# Interface mutations in a minibinder against a bacteriocin immunity protein

Target, a bacteriocin immunity protein from Lactobacillaceae: MSTQSQITQTQVLDAISRAALMLERQDAAQSGLQLLLNEFRRSLLQTSGQAATTVLYHGKIKSYLLQHPSNYPDSVAALSSLLDHFVAAQ

Starting minibinder, 88 residues: SEEDESNFTLSDETVKALKKKMLRILKKKVKKEGKNKDIYEEAKKVAKNPNGIEKFLSLLERFAEKNKDPVFNKFLRKNVAFFKSLQQ

Backbone model:
């Protein structure tokens, strides 16, 4: 049995929500990320293929952050780290 | 609890952070304009209750109703609507 706790859908949804809530909506890069995170959250709530969805959006989020530098809140880095760990455990 | 299980997935930590952010925003507005302190103080009191999130959000809406700055009010209402969508 693995000693690492399995990252749950609830943990992923909470991290998405916290990141989206903490974004500065007046910043164009951060506003765009908020839309992407809302899409991710809605997709997770509507699908039975939650692992595949999380892998897909992890890639989309990494690409977005690379292309749209900004002074993002720490909650975005926390989400990215959580998704890194989720994907590595698949 | 039916409020927690059916409609709300956010951790207590995340909810506290949002309440703190929203209260800071209201506090700055009250300091700048000297109005609606009563609504801010009630929101601050309600924010301490982990089961009071719906009341907290309604107080933000009431702040926007009484406040005369439409740009600020649009910003505030967008945050409230977004927060409500996360609770659903």
């Amino acid at each position: 049995m693995s000693t690492q706790s399995q990252i749950t859908q609830t943990q992923v949804l909470d991290a998405i929500s916290r990141a989206a809530l903490m974004l500065e909506r007046q910043d164009a890069a951060q506003s765009g990320l908020q839309l992407l995170l809302n899409e991710f959250r809605r997709s997770l709530l509507q699908t039975s293929g939650q692992a595949a969805t999380t892998v897909l959006y992890h890639g989309k989020i990494k690409s977005y952050l690379l292309q749209h530098p900004s002074n993002y809140p720490d909650s975005v880095a926390a989400l990215s780290s959580l998704l890194d760990h989720f994907v590595a455990a698949q | 609890s039916e409020e927690d299980e059916s409609n709300f997935t956010l951790s207590d930590e995340t909810v506290k952070a949002l309440k703190k952010k929203m209260l800071r925003i209201l506090k700055k507005k009250v300091k700048k304009e000297g109005k609606n302190k009563d609504i801010y103080e009630e929101a601050k009191k309600v924010a301490k209750n982990p089961n009071g999130i719906e009341k907290f959000l309604s107080l933000l809406e009431r702040f926007a109703e009484k406040n005369k700055d439409p740009v600020f009010n649009k910003f505030l209402r967008k945050n409230v609507a977004f927060f409500k969508s996360l609770q659903q």

The site combined a charged patch, formed by target Asp14 and Arg18, with a hydrophobic surface around target Leu21. Binder Ser11, Glu13 and Thr14, at the entrance to helix 1, engaged the charged patch. Binder Leu18 and Lys21 in helix 1, with Phe82 and Leu86 in helix 4, converged on target Leu21.

All structures and binding effects were computed, and none has been tested by experiment. Each candidate was made from and compared with the reference, meaning the best design up to that point, initially the starting sequence.

## Helices 1 and 4 and the N-terminal loop

The first candidate was T14I/L86F. Binder Thr14 had hydrogen-bonded to target Asp14 and rested against Arg18, while binder Leu86 had contacted target Ser17, Leu21 and Arg41. With these mutations, affinity was predicted to decrease. The candidate could not be placed reliably on the target, leaving its contacts unknown. Isoleucine lacks threonine's hydroxyl, a possible cost beside an aspartate, but the effects of the two mutations could not be separated.

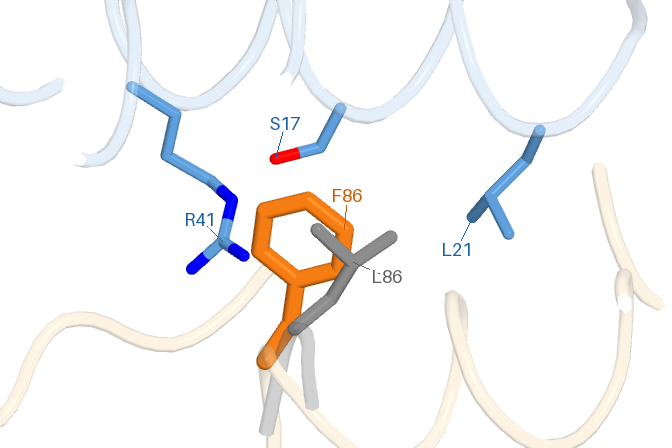
L86F beside target Ser17, Leu21 and Arg41, with the old side chain in gray, the new one in orange and target residues in blue. The close-ups each come from a single predicted structure, whose polar contacts are dashed; the text follows the consensus of the predictions, so the two can differ.

S85M/L86I altered adjacent residues in helix 4, where binder Ser85 had only grazed target Arg41 and binder Leu86 had lain against target Ser17, Leu21 and Arg41. The mutant was expected to bind less avidly than the reference. No dependable binding mode emerged. A β-branched isoleucine may have suited this helical position less well than leucine, although the methionine could also have been responsible.

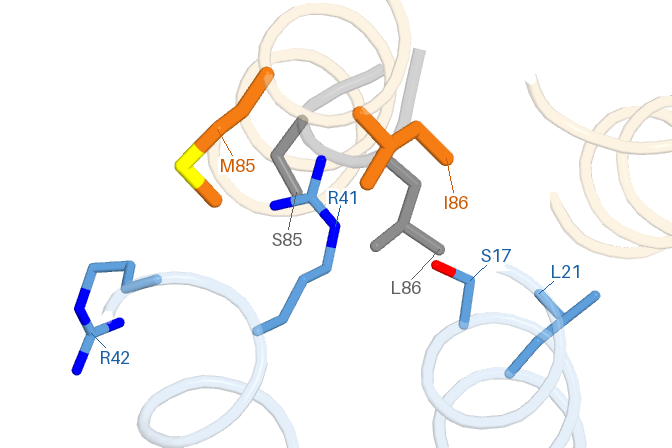
S85M/L86I with target Ser17, Leu21, Arg41 and Arg42.

T14R replaced only the threonine that had contacted target Asp14 and Arg18. Modeling suggested that the binder lost affinity, and its position on the target became uncertain. Although arginine can pair with aspartate, its length and the nearby positive charge of target Arg18 probably made it a poor substitute for a compact hydroxyl-bearing residue.

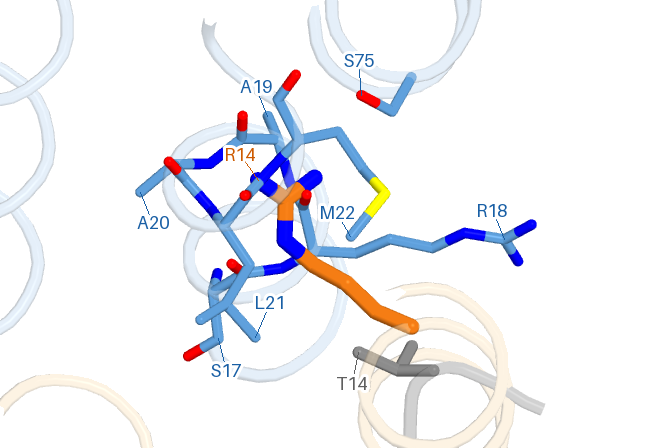
T14R, superposed on the reference pose, with target residues including Ser17, Arg18, Leu21 and Met22.

In S11R/L18F, the binder gave up Ser11, which had hydrogen-bonded to target Asp14 through both backbone and side chain, and Leu18, which had touched target Leu21. The resulting interface was predicted to be less stable. Its geometry was too uncertain to assign contacts. Loss of the serine's bonding was a plausible cause, but a contribution from the bulkier phenylalanine could not be excluded.

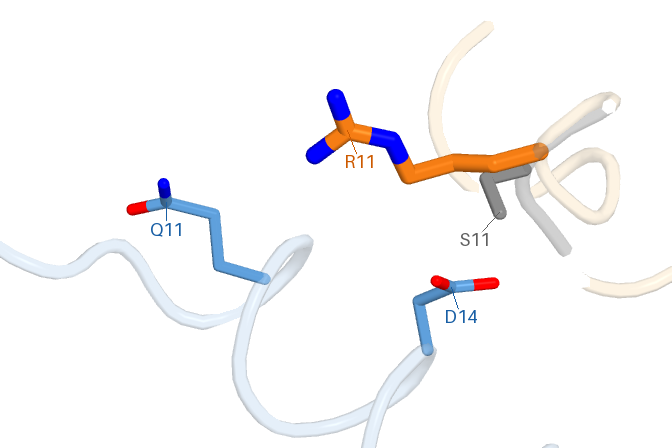
S11R with target Gln11 and Asp14.

T14W put a large aromatic residue where threonine had met target Asp14 and Arg18. Affinity was expected to fall with this mutation, and the model again settled on no clear arrangement. Isoleucine, arginine and tryptophan differ widely, yet all exceed threonine in size and lack its hydroxyl, suggesting that binder position 14 suited a small hydrogen-bonding side chain.

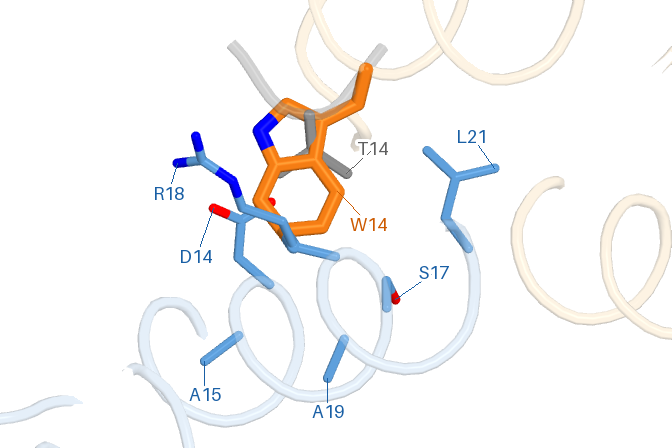
T14W with target residues including Asp14, Ser17, Arg18 and Leu21.

E5L changed a glutamate in the binder's N-terminal loop that had made no consistent contact with the target. The mutant was predicted to bind far more avidly and became the reference. The new Leu5 lay against target Gln9 and Leu13. Nearby, binder Glu2 gained contact with target Gln50, including a hydrogen bond to its backbone, and binder Glu3 reached target Thr8. The leucine probably supplied a hydrophobic anchor that brought the loop onto the target and extended the interface.

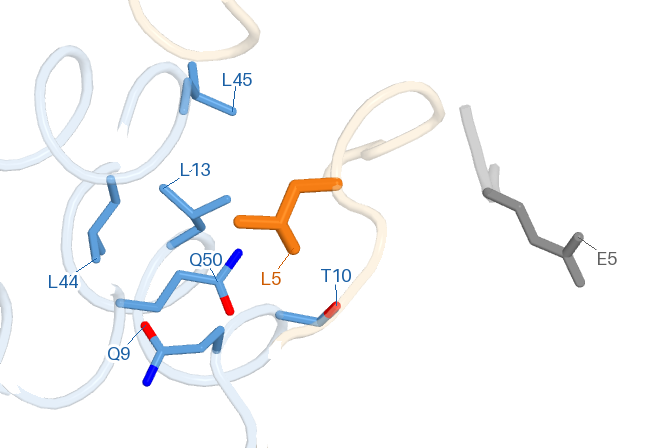
E5L, with the earlier binder superposed on the new pose, among target residues including Gln9, Leu13, Leu45 and Gln50.

## The helix 4 face

F82L, added to the E5L design, replaced a phenylalanine that had rested on target Leu21. According to the model, the binder gained affinity, and the mutation was carried forward. Binder Leu82 kept the same partner, while contacts shifted elsewhere. Binder Ala17 now met target Arg18 and Met22, binder Lys21 transferred its packing from target Leu21 to Met22, and binder Leu86 lost a backbone hydrogen bond to target Ser17. The smaller side chain may have allowed helix 1 to settle more favorably.

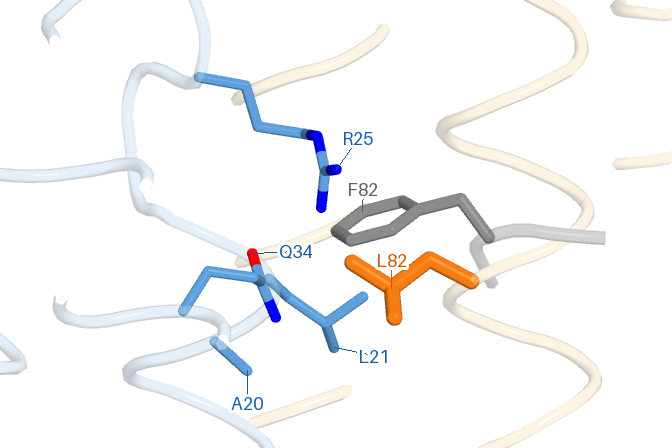
F82L with target Ala20, Leu21, Arg25 and Gln34.

L86P removed the leucine seated against target Ser17, Leu21 and Arg41. The modeled interface was far less stable than that of the reference. Binder Pro86 touched only target Leu45. Binder Thr14 and Ala17 lost interactions with target Arg18, as did binder Glu2 with target Gly49, and new packing on target Leu21 and Arg25 apparently did not compensate. Proline lacks both leucine's reach and a backbone amide hydrogen, so it probably vacated the patch and disturbed the end of the helix.

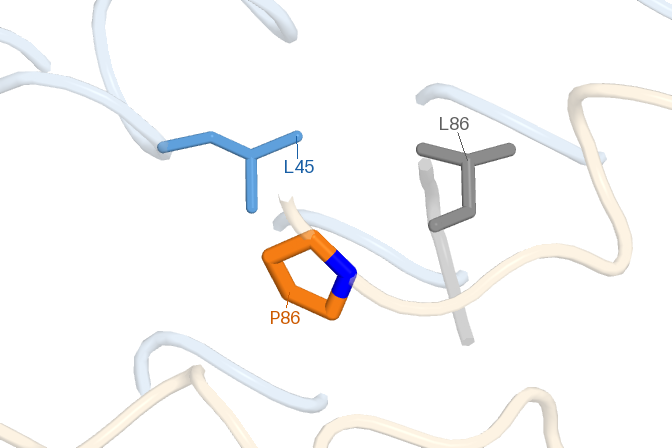
L86P, with the earlier binder superposed on the new pose, beside target Leu45.

F75D/L86Y combined two mutations in helix 4. Binder Phe75 had lacked a persistent partner, whereas binder Leu86 had contacted target Ser17, Leu21 and Arg41. Affinity was predicted to increase, and both mutations joined E5L/F82L in the reference. Binder Asp75 formed a salt bridge and a backbone hydrogen bond with target Arg25, against which binder Lys78 now also lay. Binder Tyr86 retained the leucine's partners, added target Ala20, and hydrogen-bonded to target Asn38 and, through its own backbone, Arg41. Binder Leu82 also reached target Gln34, although binder Leu5 lost target Leu45 and binder Ser85 lost a backbone bond to target Arg41. Charge pairing and broader aromatic packing were both plausible contributors, but neither was isolated.

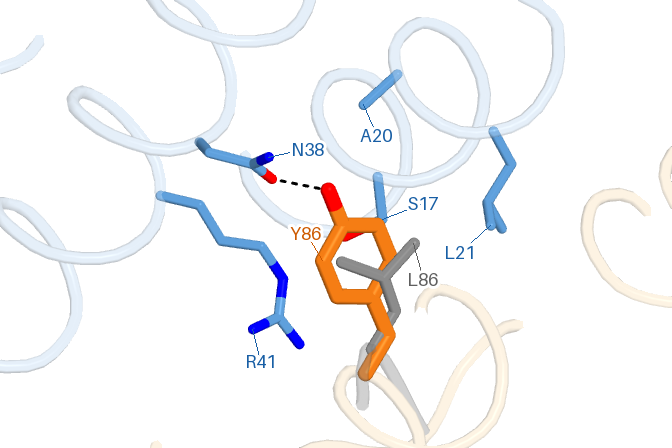
L86Y with target Ser17, Ala20, Leu21, Asn38 and Arg41.

K78W exchanged the lysine lying along target Arg25 for tryptophan. The mutant was expected to bind about as well as the reference and was not retained. Binder Trp78 still contacted that arginine, but hydrogen bonds to it from binder Asn79 and the Asp75 backbone disappeared. Any benefit from the larger ring may have been offset by these polar losses.

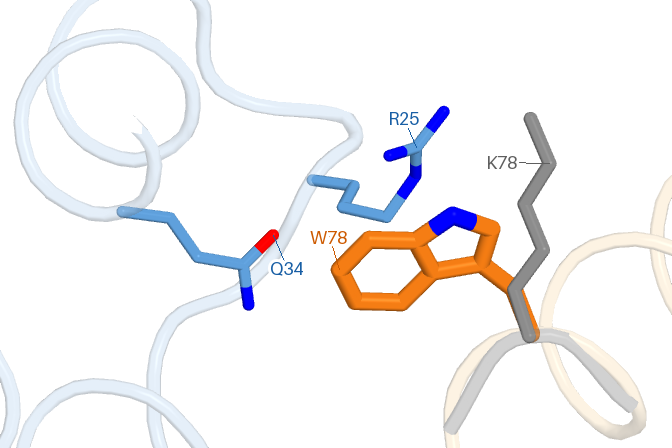
K78W with target Arg25 and Gln34.

## Loop contacts and the surface around target Leu21

S11Y replaced the loop serine whose backbone and hydroxyl had both engaged target Asp14. Modeling indicated a large loss of affinity, with no trustworthy placement of the binder. Tyrosine also has a hydroxyl, but holds it much farther from the backbone. Together with S11R/L18F, this suggested that the aspartate was best engaged by a short side chain.

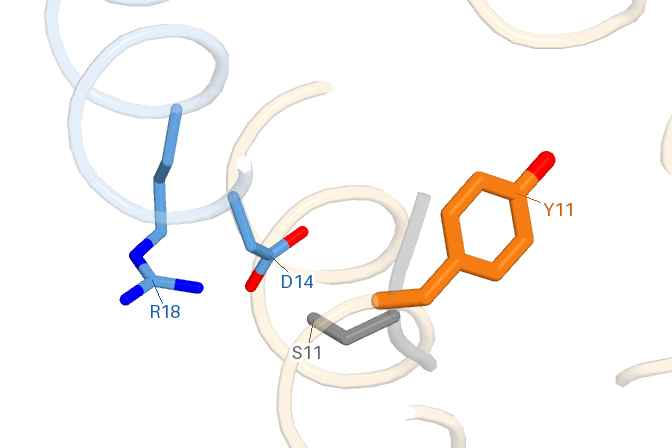
S11Y, superposed on the reference pose, with target Asp14 and Arg18.

E2N/Y86F altered both ends of the binder. Its Glu2 had contacted target Gly49 and Gln50, and its Tyr86 had hydrogen-bonded to target Asn38 while covering the patch around target Leu21. The interface was computed to be about as stable as before, so the reference stood. Binder Asn2 bonded to the backbones of target Ser48 and Gln50, binder Phe86 preserved the ring's packing without the bond to target Asn38, and binder Leu5 regained target Leu45. A neutral polar residue therefore seemed adequate at position 2.

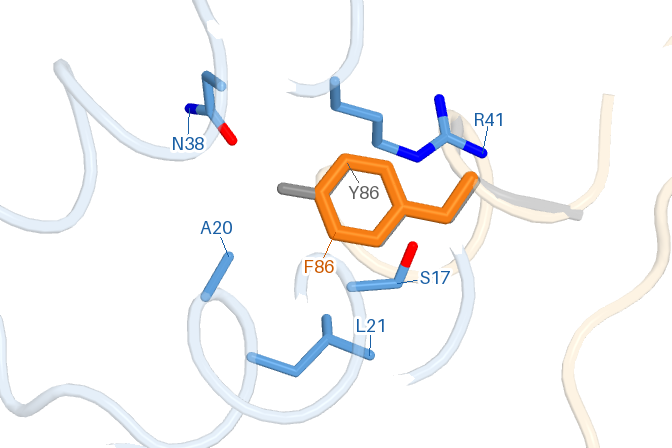
The Y86F mutation of E2N/Y86F, with target Ser17, Ala20, Leu21, Asn38 and Arg41.

L18M changed a helix 1 leucine that, in this reference, only brushed target Leu21 and Met22. Affinity was predicted to stay roughly level, and leucine was kept. Binder Met18 made only marginal contact with target Met22, consistent with a peripheral position that tolerated a similar hydrophobic residue.

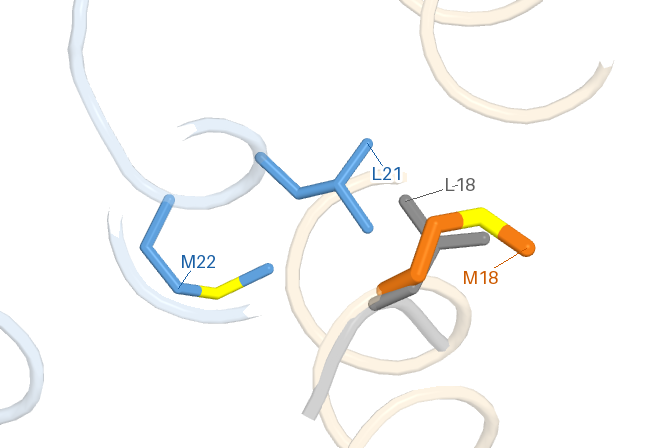
L18M with target Leu21 and Met22.

Y86F alone removed the hydroxyl that had bonded to target Asn38. This mutant was expected to bind much as the reference did and was not adopted. Binder Phe86 maintained contact with target Ser17, Ala20, Leu21 and Arg41, as well as the backbone hydrogen bond to the last of these. Whatever tyrosine contributed thus probably came mainly from its ring.

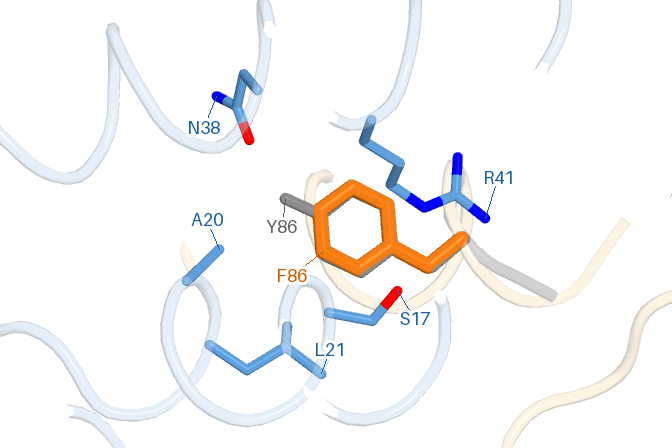
Y86F alone, with target Ser17, Ala20, Leu21, Asn38 and Arg41.

F83S substituted a small polar residue for a helix 4 phenylalanine that had leaned on target Leu21. Modeling suggested that the binder approximately retained its affinity, leaving the reference unchanged. Binder Ser83 scarcely reached that leucine, and binder Ala17 lost contact with target Arg18. The ring may have been dispensable because binder Leu82 and Tyr86 still covered target Leu21.

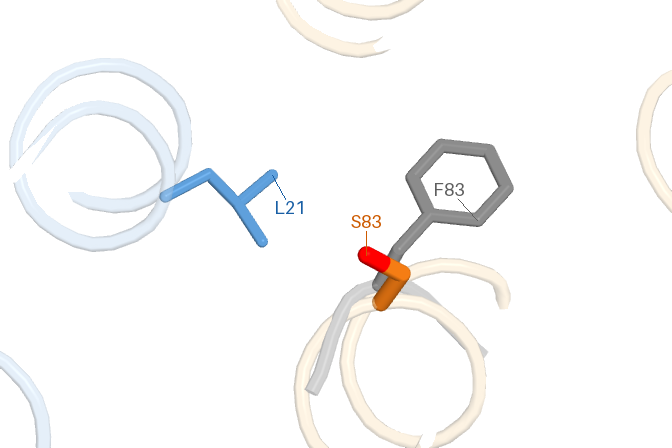
F83S with target Leu21.

K21V replaced the helix 1 lysine that had hydrogen-bonded to the backbones of target Leu21 and Leu23 and lain against target Met22. The interface was predicted to be far less stable, and no reliable complex was obtained. Valine is short and has no side-chain hydrogen-bond donor, so it presumably could not reproduce those interactions at the end of the target helix.

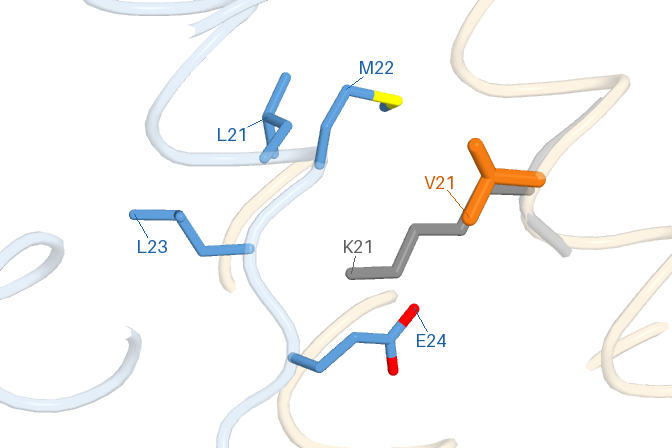
K21V, superposed on the reference pose, with target Leu21, Met22, Leu23 and Glu24.

K21N placed an amide where the same lysine had spanned target Leu21, Met22 and Leu23. With this mutation, affinity was expected to decrease, and lysine was kept. Binder Asn21 preserved the bond to the target Leu21 backbone and the contact with target Met22, but not the bond to target Leu23. The milder penalty relative to valine suggested that both hydrogen-bond donation and reach mattered, although lysine's charge may also have contributed.

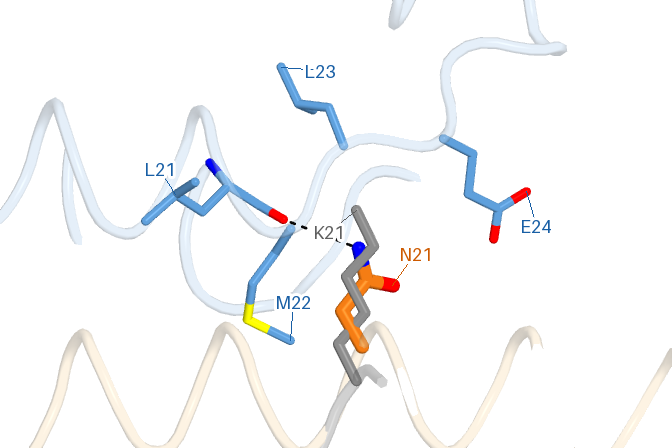
K21N with target Leu21, Met22, Leu23 and Glu24.

## The complete interface

The best design overall was E5L/F75D/F82L/L86Y. It was predicted to bind far better than the starting design, and its interface was modeled with confidence.

Final sequence: SEEDLSNFTLSDETVKALKKKMLRILKKKVKKEGKNKDIYEEAKKVAKNPNGIEKFLSLLERFAEKNKDPVFNKDLRKNVALFKSYQQ

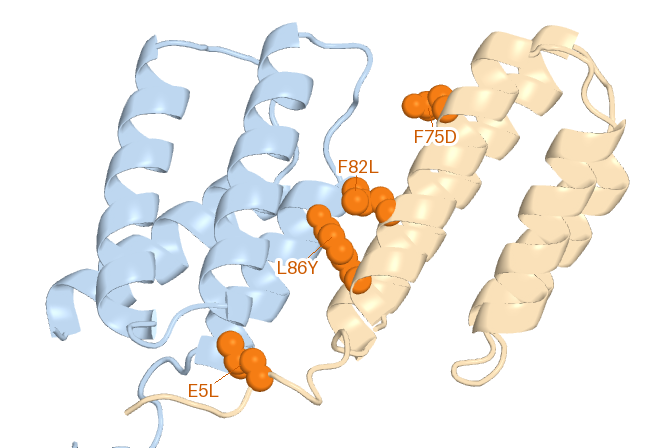
The final complex, with the target in pale blue, the binder in pale orange and side chains differing from the start as orange spheres.

The predictions favored a binder that engaged the target through its N-terminal loop as well as helices 1 and 4. In the loop, a hydrophobic leucine at position 5, against target Gln9 and Leu13, gave the largest predicted gain. At target Asp14 and Arg18, the preferred binder residues were the small, hydroxyl-bearing Ser11 and Thr14. Binder position 21 favored a long hydrogen-bond donor, lysine, able to reach the backbone of target Leu21 and Leu23.

On helix 4, the models preferred leucine to phenylalanine at position 82. They also favored the combination of Asp75, opposite target Arg25, with an aromatic residue at position 86, where tyrosine and phenylalanine served about equally in the final background. Binder positions 2, 18, 78 and 83 tolerated the substitutions examined without predicted benefit. The predictions argued against larger side chains at binder positions 11 and 14, shorter or nonpolar ones at position 21, and proline at position 86.